Student: What surface does this binder cover?

Tutor: The target is a TonB C-terminal domain-containing protein from Novosphingobium. A 63-residue minibinder pairs its first strand with an exposed target strand, while its helix and tail cover neighbouring side chains. All structures and binding outcomes here are computed, not measured.

Student: The target sequence is: MLALGLILLQQAVATPPVVTAPPAPLLPPPQSAVETLPRGPRPRNGPAGWIQPGDYPALAVKNGESGTAGFTLTIDAKGKVTSCVIMATSGSAALDRATCDLLSARAAFDPALDGAGKPVASRYSNRTRWILPPPATLPQPGELIFHYVVETDGRQTECRVEKATGAMEARFKQIGEGCPAVRFREPFKDAQGNPVRRHVTLRQSLVVEP

The starting binder is: QTYRVTARLIRTKDGGDDDDDDGGVKIYQVSEIVPPTATLDDLIRKLRKAARAKGILSFFPGL

Binder P61, in the tail, rests against target L144. In which direction does P61L push binding?

Tutor: Predicted binding stays put, so the starting design remains the current lead. Leucine only grazes target M168, F172 and Q204, apparently finding no snug fit.

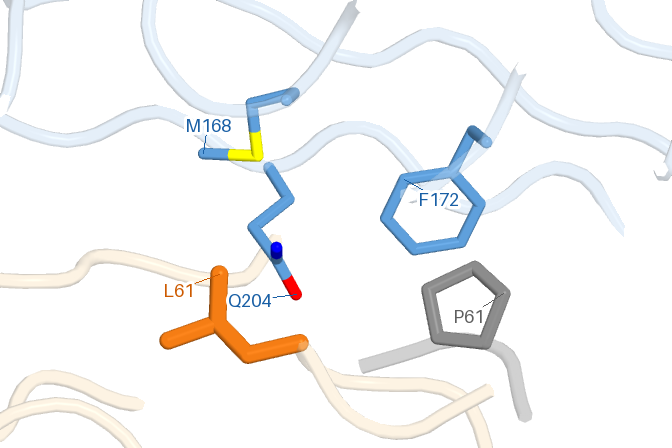
P61L overlaid near target M168, F172 and Q204, with the old side chain gray, the new one orange and target residues blue. Here and below, any dashes link polar atoms that lie close in one sampled model; some don't hold up in repeat predictions, and the text doesn't count them.

Student: Binder F59, also in the tail, hydrogen-bonds through its backbone to target Q204. Should we expect F59N to improve the binder?

Tutor: Yes, a large improvement is predicted, and this becomes the current lead. N59 has no stable target contact, but binder P36, L40 and D41 gain contacts with target T137, A170 and Q174, respectively. Others disappear, including D41's salt bridge to target R171. The benefit may come indirectly, from the binder settling differently.

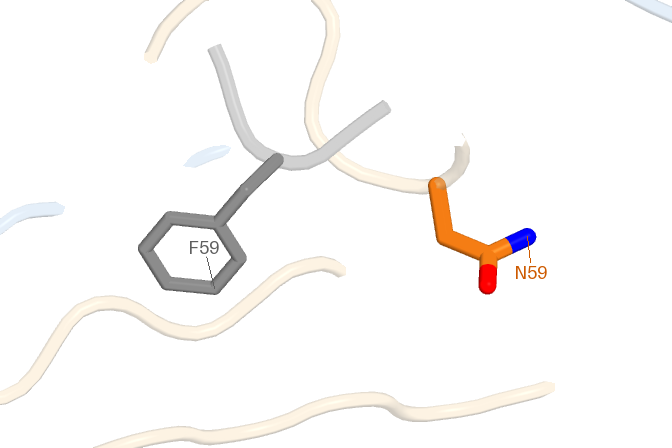
F59N overlaid, with no target residue close enough to draw.

Student: The backbone of the binder's terminal L63 hydrogen-bonds to target R171. How should L63N rank against the current lead?

Tutor: Far below it in predicted binding. The variant cannot be placed confidently on the target, so a need for leucine's nonpolar bulk is only a guess.

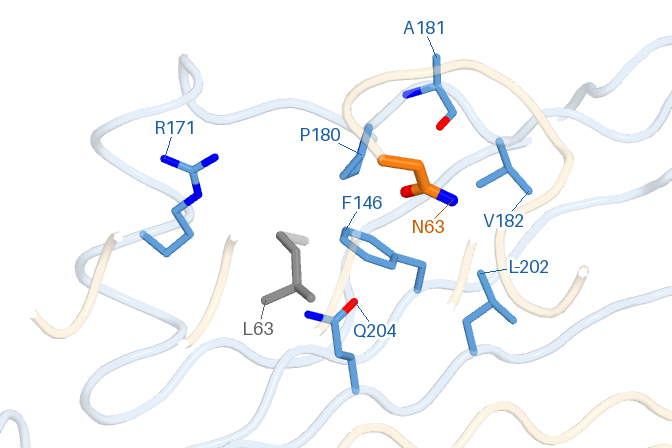
L63N on the earlier pose, near target F146, R171, P180 and L202.

Student: Binder R11, on the pairing strand, lies against target F188, V200 and L202. Is R11I an improvement?

Tutor: No, it is a large predicted step backward. Of those partners, isoleucine keeps only L202, and binder P36 loses its backbone bond to target T137. Arginine's long side chain probably spans a surface that a short, branched one cannot.

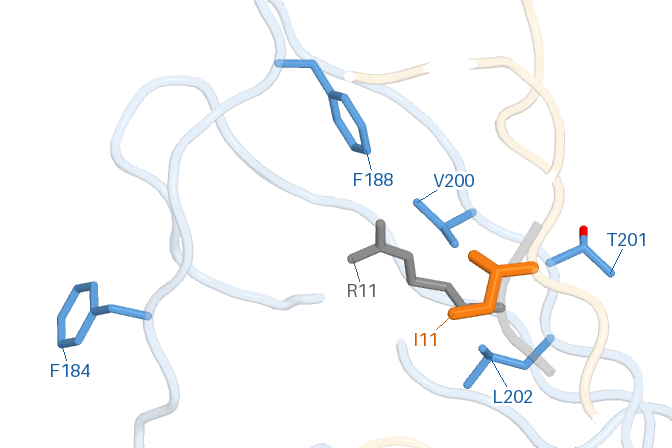
R11I beside target F188, V200 and L202.

Student: Binder R4 pairs backbones with target E209, and L43, in the binder's helix, touches target P139. Is R4Y+L43E likely to gain or lose affinity?

Tutor: It is predicted to lose a great deal, and no reliable bound arrangement emerges. Burying glutamate's charge against a nonpolar surface is a plausible cause, though this variant cannot separate the two changes.

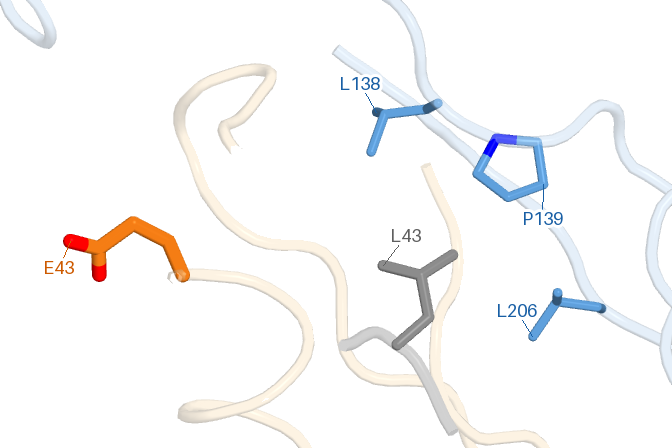
L43E on the earlier pose, near target L138, P139 and L206.

Student: Binder I10 pairs backbones with target R203. Where does I10M stand?

Tutor: Level with the current lead in predicted binding, so it is not kept. Methionine preserves that hydrogen bond, which needs no particular side chain.

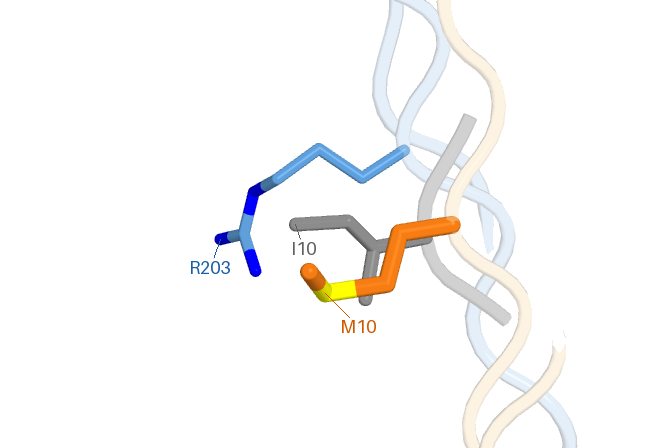
I10M beside target R203.

Student: Binder L40, in the helix, nestles against target P139, A170 and R171. Which way does L40F move binding?

Tutor: Downward, the prediction says. Phenylalanine keeps P139 and R171 but trades A170 for target A167, and hydrogen bonds to target T137 and Q174 vanish elsewhere. The larger ring may nudge the helix out of place.

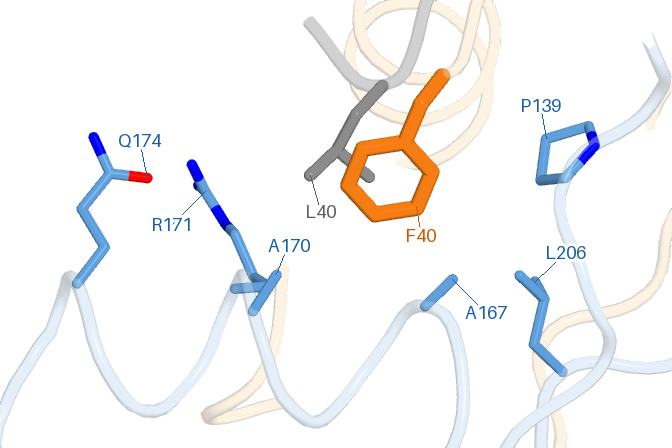
L40F among target P139, A167, A170 and R171.

Student: Binder D22, in an acidic loop, just brushes target F188. Would D22Y be expected to help?

Tutor: No meaningful difference is expected, so D22 stays. Tyrosine finds no lasting partner, perhaps because this loop is flexible.

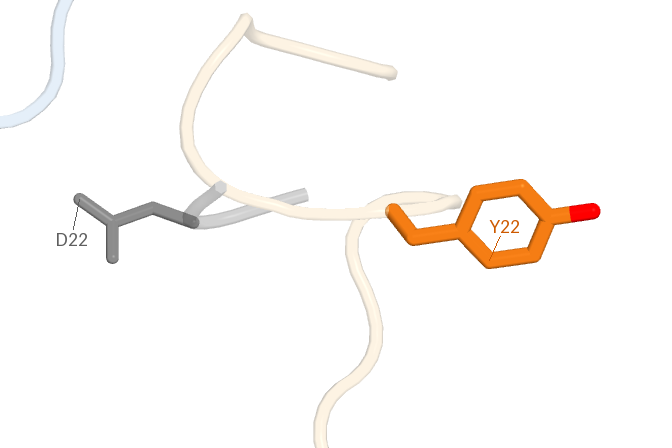
D22Y overlaid, with no target residue close enough to draw.

Student: Binder K13 touches target F188 and sits near the similarly charged target R198, while binder L43 meets target P139. How does K13V+L43V rank?

Tutor: Above the current lead in predicted binding, so both changes carry forward alongside F59N. V13 contacts target F188, R198 and V200, and V43 touches target L206 as well as P139. Relief of charge repulsion and a better nonpolar fit could both contribute, but neither change can be credited alone.

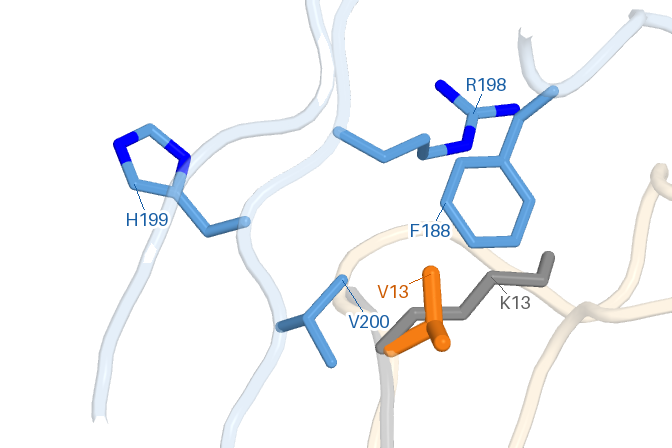
K13V beside target F188, R198 and V200.

Student: In the binder's loops, D19 forms a salt bridge with target R198, and P36 skims target P135, T137 and L138. Does D19Y+P36L improve on the current lead?

Tutor: No, predicted binding falls sharply, with no trustworthy placement on the target. Losing the salt bridge, proline's rigidity or both might be responsible.

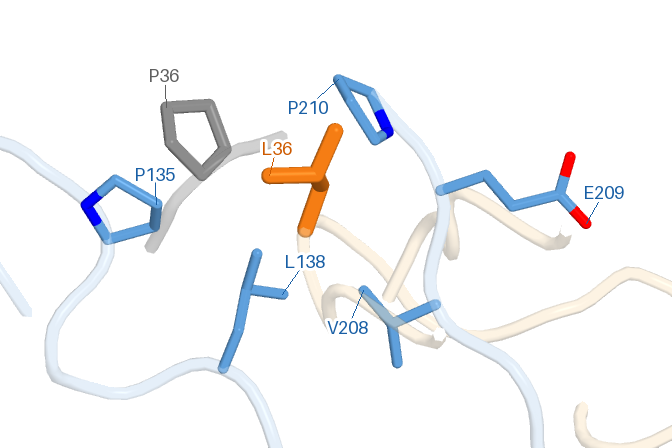
P36L on the earlier pose, near target P135, L138 and V208.

Student: Binder D18, in the acidic loop, has no consistent target partner. Would D18G gain or lose affinity?

Tutor: Likely neither, as modelled affinity holds, and the change is set aside. Glycine makes no steady contact either, suggesting that this side chain matters little.

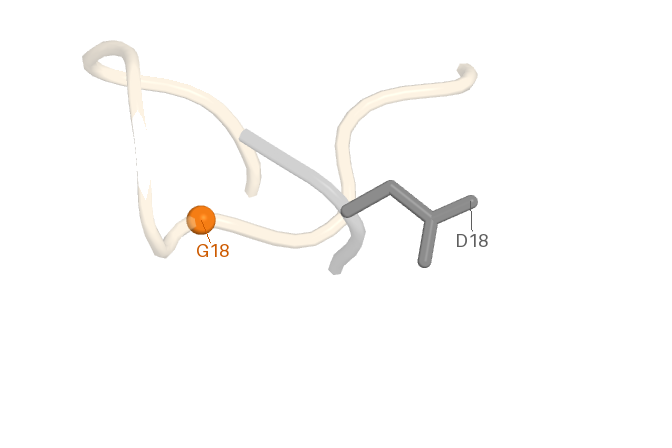
D18G overlaid, with no target residue close enough to draw.

Student: Binder L9, on the pairing strand, leans on target L202 and Q204. Where does L9V stand against the current lead?

Tutor: Level with it in the prediction, so L9 stays. The shorter valine keeps Q204 but loses L202, a contact that seems dispensable at this position.

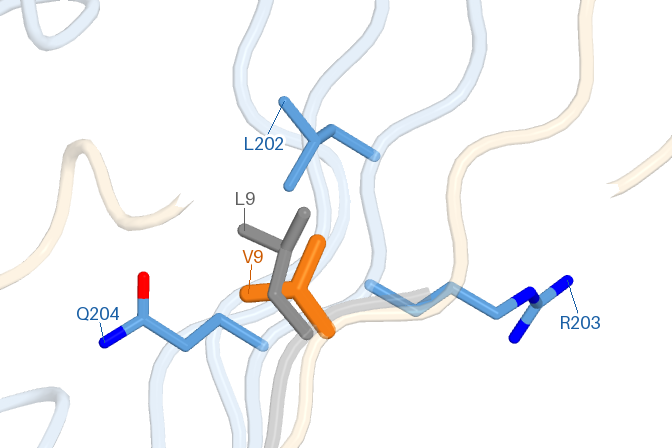
L9V beside target L202, R203 and Q204.

Student: Binder G62, in the tail, makes backbone hydrogen bonds to target R171 and Q204. In which direction does G62F push binding?

Tutor: Upward, as computed, and this becomes the current lead. Phenylalanine keeps the bond to Q204, though not to R171, and settles against target L144, F146, F172, I175, P180, L202 and Q204. Its ring probably fills a largely hydrophobic pocket that glycine, lacking a side chain, cannot.

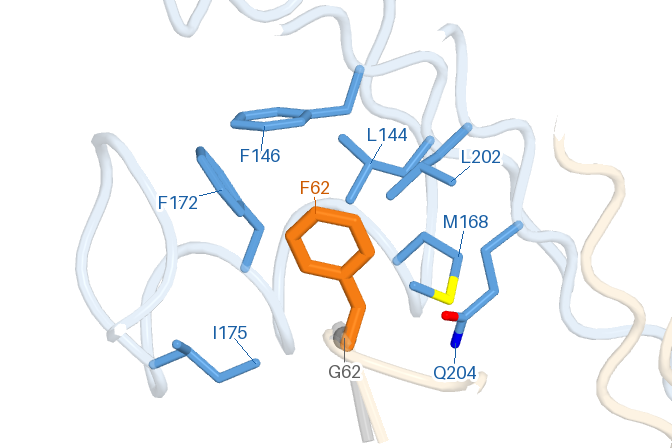
G62F among target L144, F146, F172, I175 and L202.

Student: Binder D21 lightly touches target K189, and binder D22 now rests on target F188. Should we expect an improvement from D21E+D22L?

Tutor: No, predicted binding is much the same, and neither change is kept. E21 has no settled contact, while L22 still meets F188. Extra hydrophobicity there seems to add little, as with D22Y.

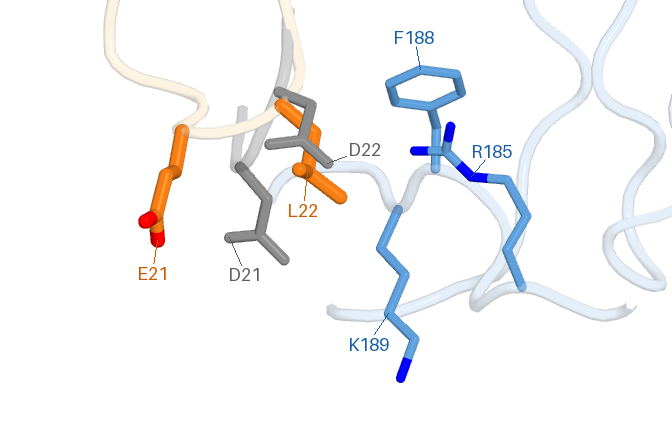
D21E+D22L near target R185, F188 and K189.

Student: Binder R4 still pairs backbones with target E209. How should R4Y alone be ranked?

Tutor: Level with the current lead in predicted binding, so R4 stays. Tyrosine retains the backbone bond. This points to L43E as the likely problem in R4Y+L43E, although the surrounding binder sequence now differs.

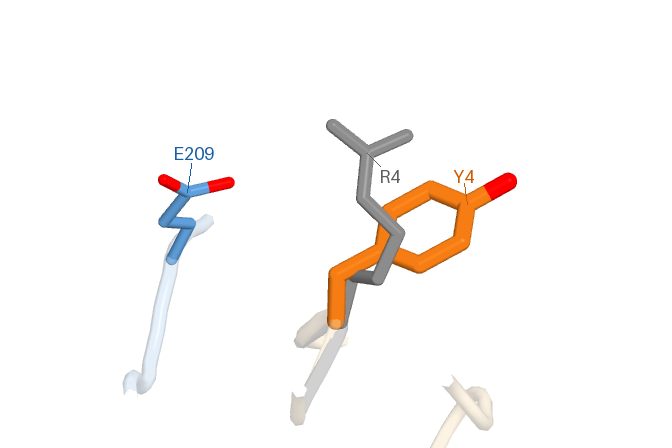
R4Y overlaid beside target E209.

Student: Which design ranks highest overall?

Tutor: The one carrying K13V+L43V+F59N+G62F. It is predicted to bind far better than the start, with a confidently modelled interface.

Its sequence is: QTYRVTARLIRTVDGGDDDDDDGGVKIYQVSEIVPPTATLDDVIRKLRKAARAKGILSNFPFL

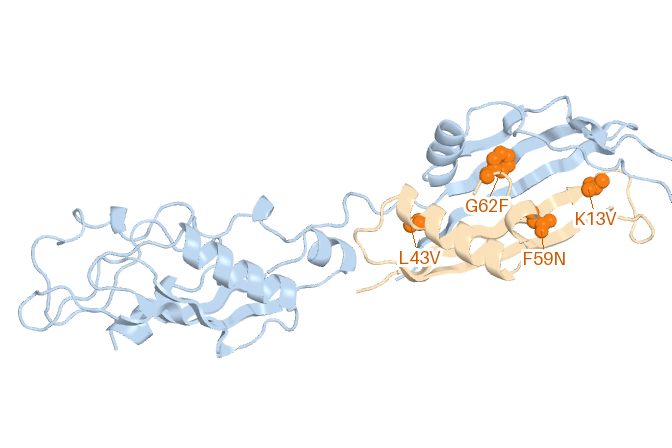
The final complex, with the target pale blue, the binder pale orange and the side chains changed by K13V+L43V+F59N+G62F as orange spheres.

Student: What does this target want from a binder?

Tutor: The predictions favor a strand whose positions 4, 6, 8, 10, 12 and 14 pair backbones with the target stretch from H199 to E209. Side chains can vary somewhat at binder positions 4, 9 and 10, but position 11 prefers arginine's reach toward target F188, V200 and L202.

Around that strand, they favor nonpolar side chains sized to their sites: phenylalanine at binder position 62 for the pocket by target F146 and F172, leucine at 40, and valines at 13 and 43, supported only as a pair. In the tail, asparagine is preferred to phenylalanine at 59, and leucine to asparagine at 63.

They argue against a bulky ring at binder position 40, replacing D19 and P36 together, and probably a negative charge at 43. The changes tried at loop positions 18, 21 and 22 offer no predicted advantage.